The target is a cyclic nucleotide-binding domain-containing protein from Hymenobacter. Its site is mostly helical, with contributions from strands and a loop, and mixes hydrophobic and polar side chains.

Target sequence: MLDALRTYFHGKLPLTETQFTTLASLLTPRRLAKGEVLGRQGELARFGVFVVRGCLRSYVTDTRHKEHILQFAPENWWIADQHSLRHHEPALFAIDALEDSEVLLFGAGFYAQLSAFGPEFQALFYELLQRSLVAMQRRLIGVLSAPAEVRYREFQQLYPTLARRLPQRHIAAYLGITPESLSRLRAGRNRG

The starting design is a 63-residue minibinder that meets this site with two helices.

Starting sequence: MDPYDLFYALFKNLMALVFGTTTAYKIEDGKLVEIESSDKEELLKNLQEILNKTMEVINDFLN

All structures and binding changes here come from computational predictions, not measurements.

## Design 1: F11->Q

Problem: How does the F11->Q variant compare with the starting design in predicted affinity?

Solution: It outperforms the start and is carried forward. In the binder's first helix, F11 lies against target L70 and M136, whereas glutamine touches target L92. Binder V18 and L51 also lose contact with target V143 and L133, respectively. These contacts do not explain the gain.

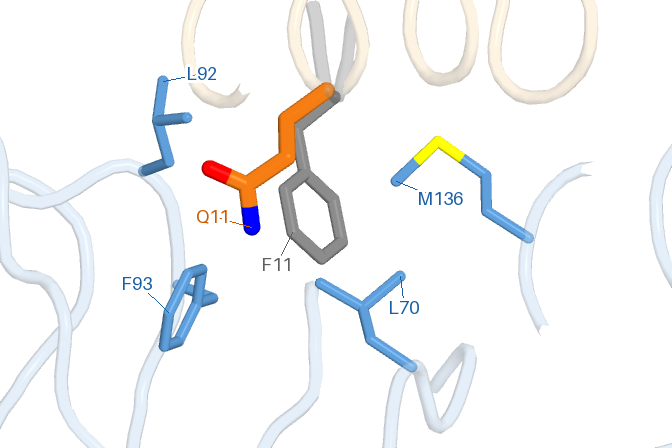
F11->Q, with the old side chain gray, the new one orange, and target L70, L92, F93 and M136 blue. Dashes in these pictures mark polar contacts in a single prediction; the text counts only contacts that most of the models share.

## Design 2: Y8->Q

Problem: If Y8->Q is the only difference from the best design so far, does predicted binding stay the same?

Solution: No, it decreases, so Y8 stays. This first-helix tyrosine rests on target H83 and L92. Glutamine hydrogen-bonds to H83 but leaves L92. Two nearby links also disappear, which may explain the drop: the backbone hydrogen bond between binder Y4 and target Q82, and the salt bridge between binder D5 and target R86.

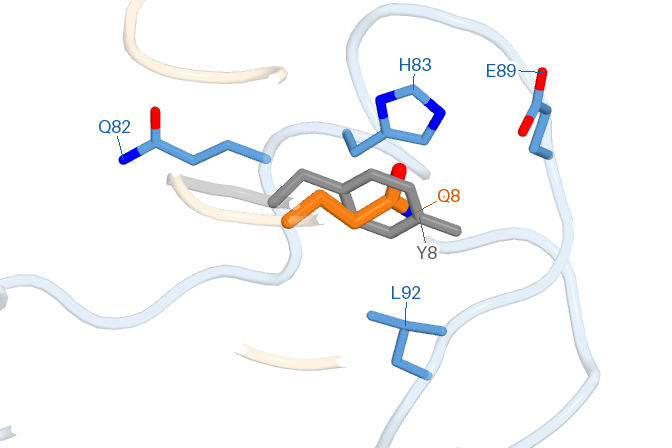
Y8->Q beside target Q82, H83, E89 and L92.

## Design 3: L51->Y

Problem: Does L51->Y improve predicted binding?

Solution: Yes, and the swap is kept. In the binder's second helix, leucine touches only target Q137. Tyrosine lies against both target L133 and Q137 and hydrogen-bonds to the latter. Its broad ring plausibly fits this partly hydrophobic, partly polar patch better.

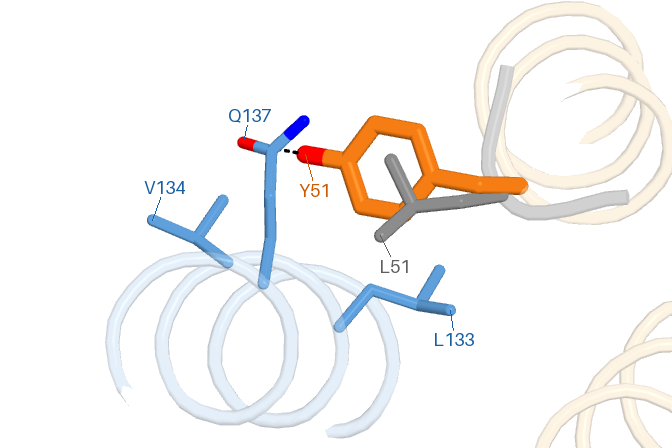
L51->Y beside target L133, V134 and Q137.

## Design 4: L47->F

Problem: How does L47->F compare with the best design so far in modelled affinity?

Solution: It comes out far ahead and is carried forward. Leucine at this second-helix position reaches only target L140, while phenylalanine spans target M136, Q137 and L140. The larger hydrophobic side chain probably fills space along the target helix.

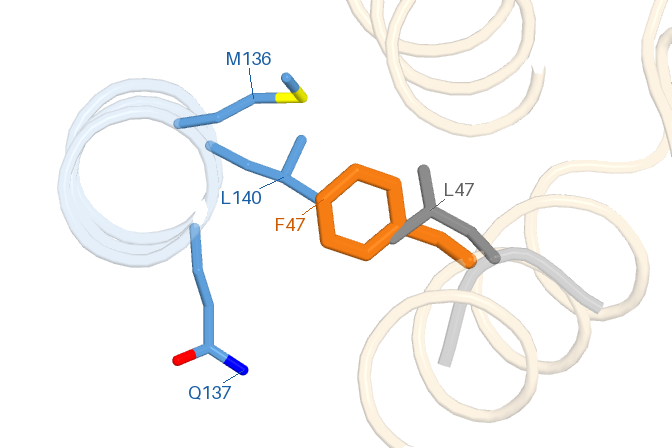
L47->F with target M136, Q137 and L140.

## Design 5: Y8->L

Problem: With Y8->L as the only change, is binding expected to stay the same?

Solution: No, it is predicted to fall sharply, and Y8 stays. Leucine still touches target H83 and L92 and adds Q82. However, binder Y4 and D5 again lose their polar links to target Q82 and R86, and binder L10 leaves target L133. Local packing apparently cannot make up for losses elsewhere.

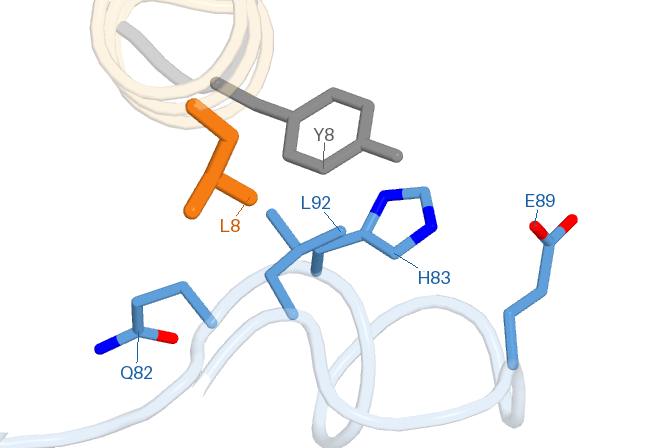
Y8->L with target Q82, H83, E89 and L92.

## Design 6: P3->F

Problem: Does P3->F strengthen computed binding?

Solution: No, it makes the prediction far worse, so P3 stays. At the start of the first helix, proline sits against target Y126, and phenylalanine adds target L129. But binder Y4 loses its packing and hydrogen bond with target Q82, and binder D5 its salt bridge with target R86. Replacing compact, rigid proline may unsettle this end of the helix.

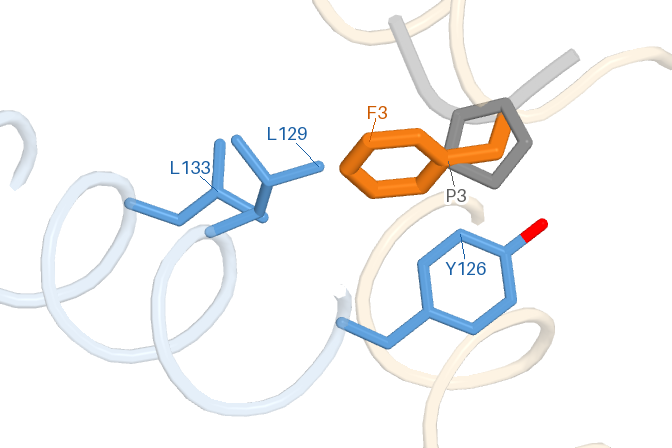
P3->F near target Y126, L129 and L133.

## Design 7: F19->Q

Problem: Where does F19->Q stand against the best design so far in predicted affinity?

Solution: It falls short and is dropped. Binder F19, in the first helix, covers target strand residues V60, H68 and L70. Glutamine only grazes V60 and H68, suggesting that a flexible polar side chain is a poor substitute for a ring on this largely hydrophobic surface.

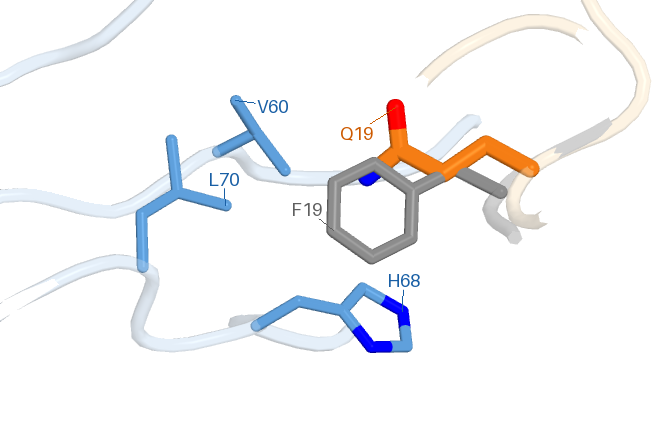
F19->Q near target V60, H68 and L70.

## Design 8: F47->Y

Problem: If F47->Y is the sole difference, does modelled binding hold steady?

Solution: No, it decreases, and F47 stays. Tyrosine keeps phenylalanine's contacts with target M136 and L140 but loses Q137, and binder Y51 no longer hydrogen-bonds to that glutamine. The added hydroxyl may disturb how the two binder rings fit around it.

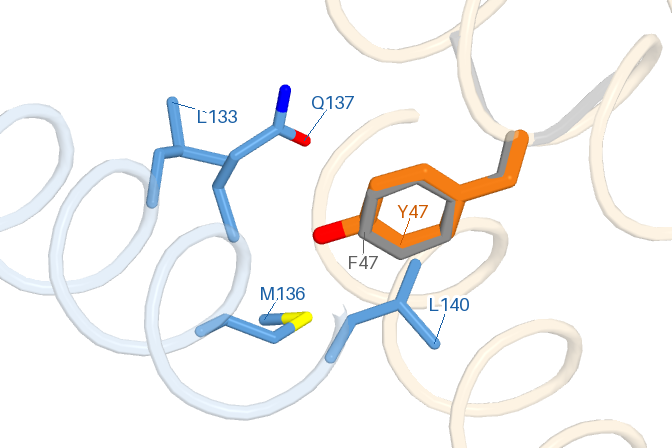
F47->Y among target L133, M136, Q137 and L140.

## Design 9: Y8->Q

Problem: Does Y8->Q improve predicted binding now that the binder carries Y51 and F47?

Solution: No, it is roughly neutral, and Y8 stays. Glutamine keeps target H83 but loses L92. Binder Q11 also leaves target L92, while binder M15 gains target L70. Unlike in design 2, the polar links of binder Y4 and D5 survive, which may be why the same swap is tolerated here.

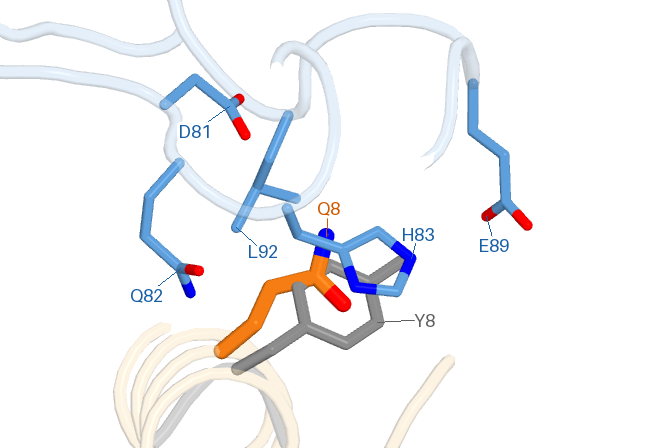
Y8->Q among target D81, Q82, H83, E89 and L92.

## Design 10: Y8->I

Problem: How does the computed affinity of Y8->I compare with that of the best design so far?

Solution: It is lower, so the swap is dropped. Isoleucine keeps target H83 and trades L92 for Q82. Binder F7 and L44 gain target Q82 and L140, respectively, but binder L10 leaves target L133. The polar links of binder Y4 and D5 break again, a likely cause shared by every unfavorable result at position 8.

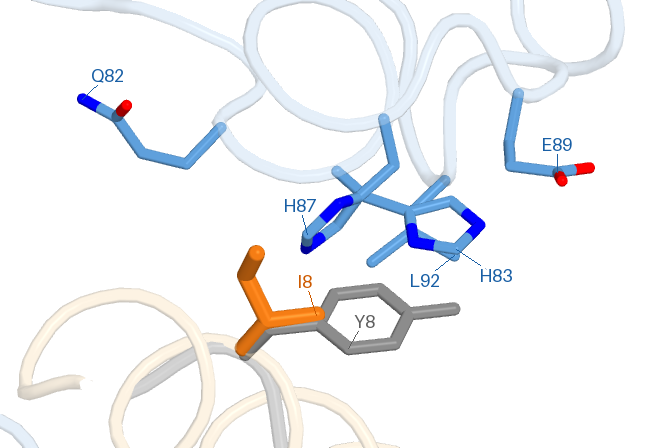
Y8->I beside target Q82, H83, H87, E89 and L92.

## Design 11: F19->Y

Problem: With F19->Y alone, does predicted binding remain the same?

Solution: Yes, about the same, and F19 stays. Both rings cover target V60, H68 and L70. Alongside the glutamine result, this suggests that the ring matters and the hydroxyl adds little.

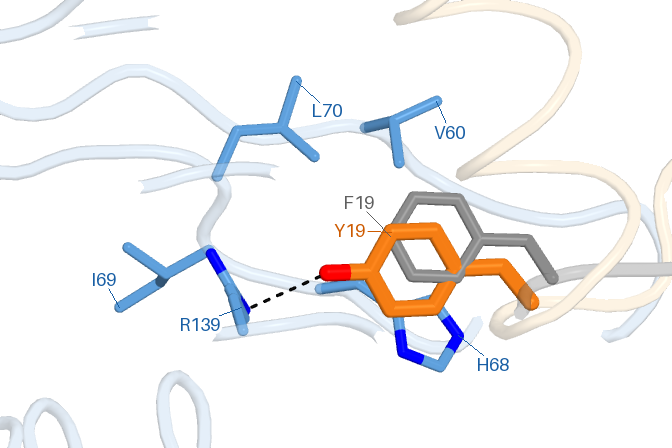
F19->Y beside target V60, H68, I69, L70 and R139.

## Design 12: L10->R

Problem: Is L10->R expected to improve binding?

Solution: No, predicted binding is far worse, so L10 stays. This first-helix leucine nestles against target L133 and M136. Arginine keeps L133 and hydrogen-bonds to target Q130 and Q137, but gives up M136. Binder F47 also loses target M136, and binder Y51 its hydrogen bond to target Q137. The long, charged side chain probably disrupts a hydrophobic cluster and competes with Y51.

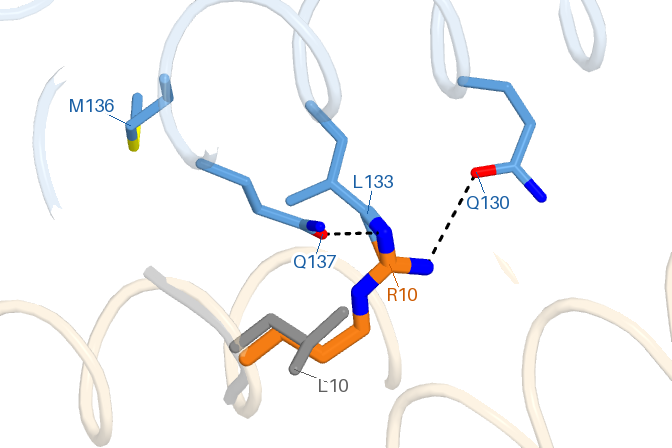
L10->R with target Q130, L133, M136 and Q137.

## Design 13: Y51->K

Problem: How does Y51->K fare against the best design so far in modelled affinity?

Solution: It falls far short, and Y51 stays. Like tyrosine, lysine touches target L133 and Q137 and hydrogen-bonds to Q137, although binder Q11 loses target L92. The contacts hardly explain so large a drop. Lysine's charge or flexibility may suit this patch less than a rigid ring does.

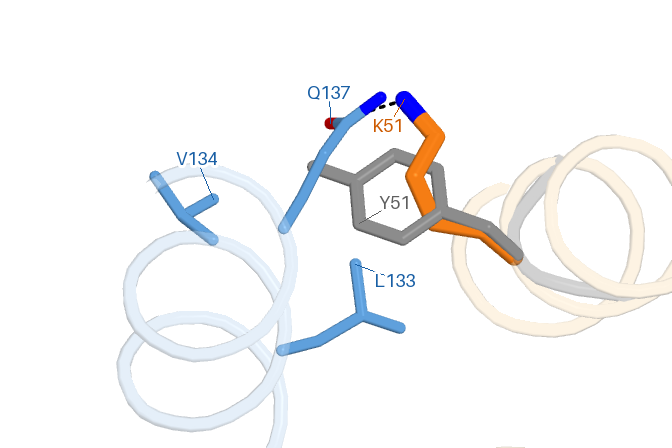
Y51->K with target L133, V134 and Q137.

## Design 14: M15->L

Problem: If M15->L is the only swap, is computed binding unchanged?

Solution: Yes, essentially, so M15 stays. Both side chains reach from the first helix to target V60 and L92, and their similar size and hydrophobicity seem to make them interchangeable.

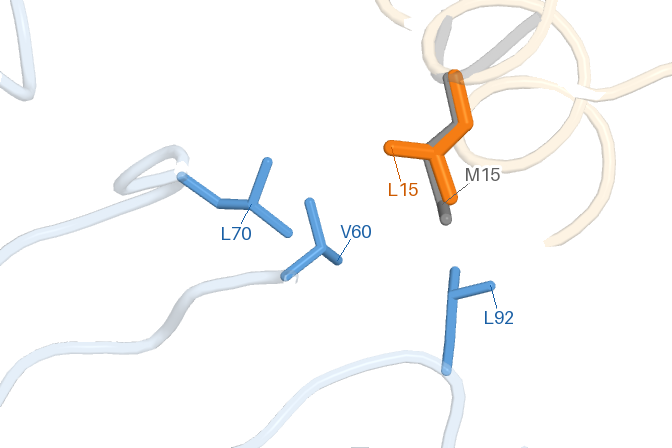
M15->L near target V60, L70 and L92.

## Design 15: L14->F

Problem: Does L14->F improve predicted binding?

Solution: Yes, and the swap is kept. In the first helix, leucine touches target M136 and L140. Phenylalanine retains both and adds target L70 and R139. Bridging the target's helix and strand appears to outweigh the lost contact between binder Q11 and target L92.

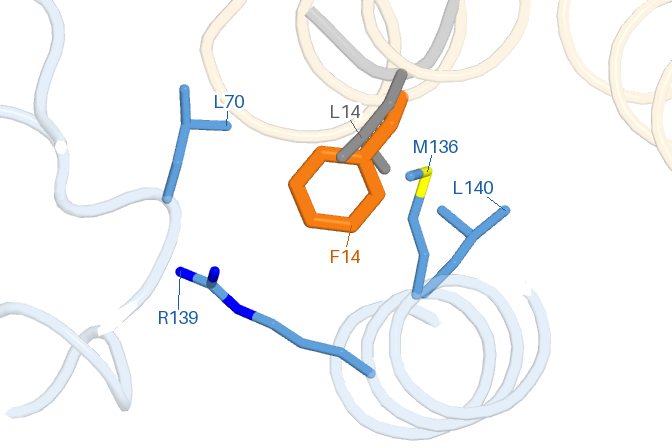
L14->F near target L70, M136, R139 and L140.

## The best design overall

Design 15 carries F11->Q + L14->F + L47->F + L51->Y. It is predicted to bind far better than the start, and its interface is modelled with confidence.

Final sequence: MDPYDLFYALQKNFMALVFGTTTAYKIEDGKLVEIESSDKEELLKNFQEIYNKTMEVINDFLN

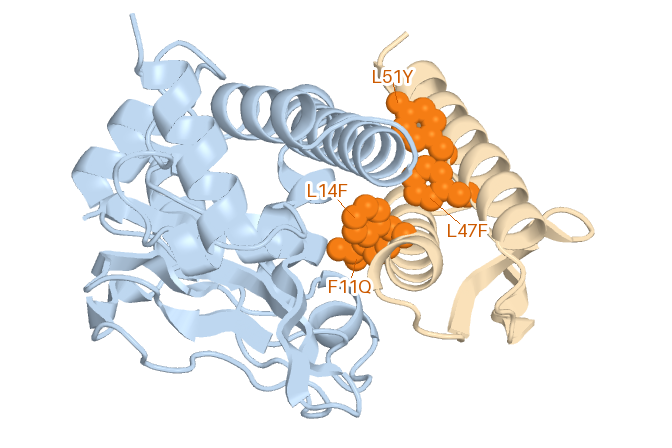
The final complex, with the target pale blue, the binder pale orange, and side chains that differ from the start as orange spheres.

## What this target wants

The predictions favor hydrophobic and aromatic coverage of the target helix bearing L133, M136, Q137 and L140. On the binder, that means phenylalanine at 47 and 14, tyrosine at 51 and leucine at 10. Binder F7, I58, F61 and L62 extend the packing, though no swap tests them.

Toward the target's strands, the predictions favor phenylalanine or tyrosine at binder position 19 and accept methionine or leucine at 15. They prefer glutamine to phenylalanine at 11, for unclear reasons. Near the binder's N-terminus they favor P3 and Y8, probably because these preserve the links from binder Y4 and D5 to target Q82 and R86.

On the binder, the predictions argue against arginine at 10, lysine at 51, phenylalanine at 3, leucine or isoleucine at 8, glutamine at 19 and tyrosine at 47. Glutamine at 8 is neutral at best. A new contact or hydrogen bond is best judged together with what neighboring residues lose.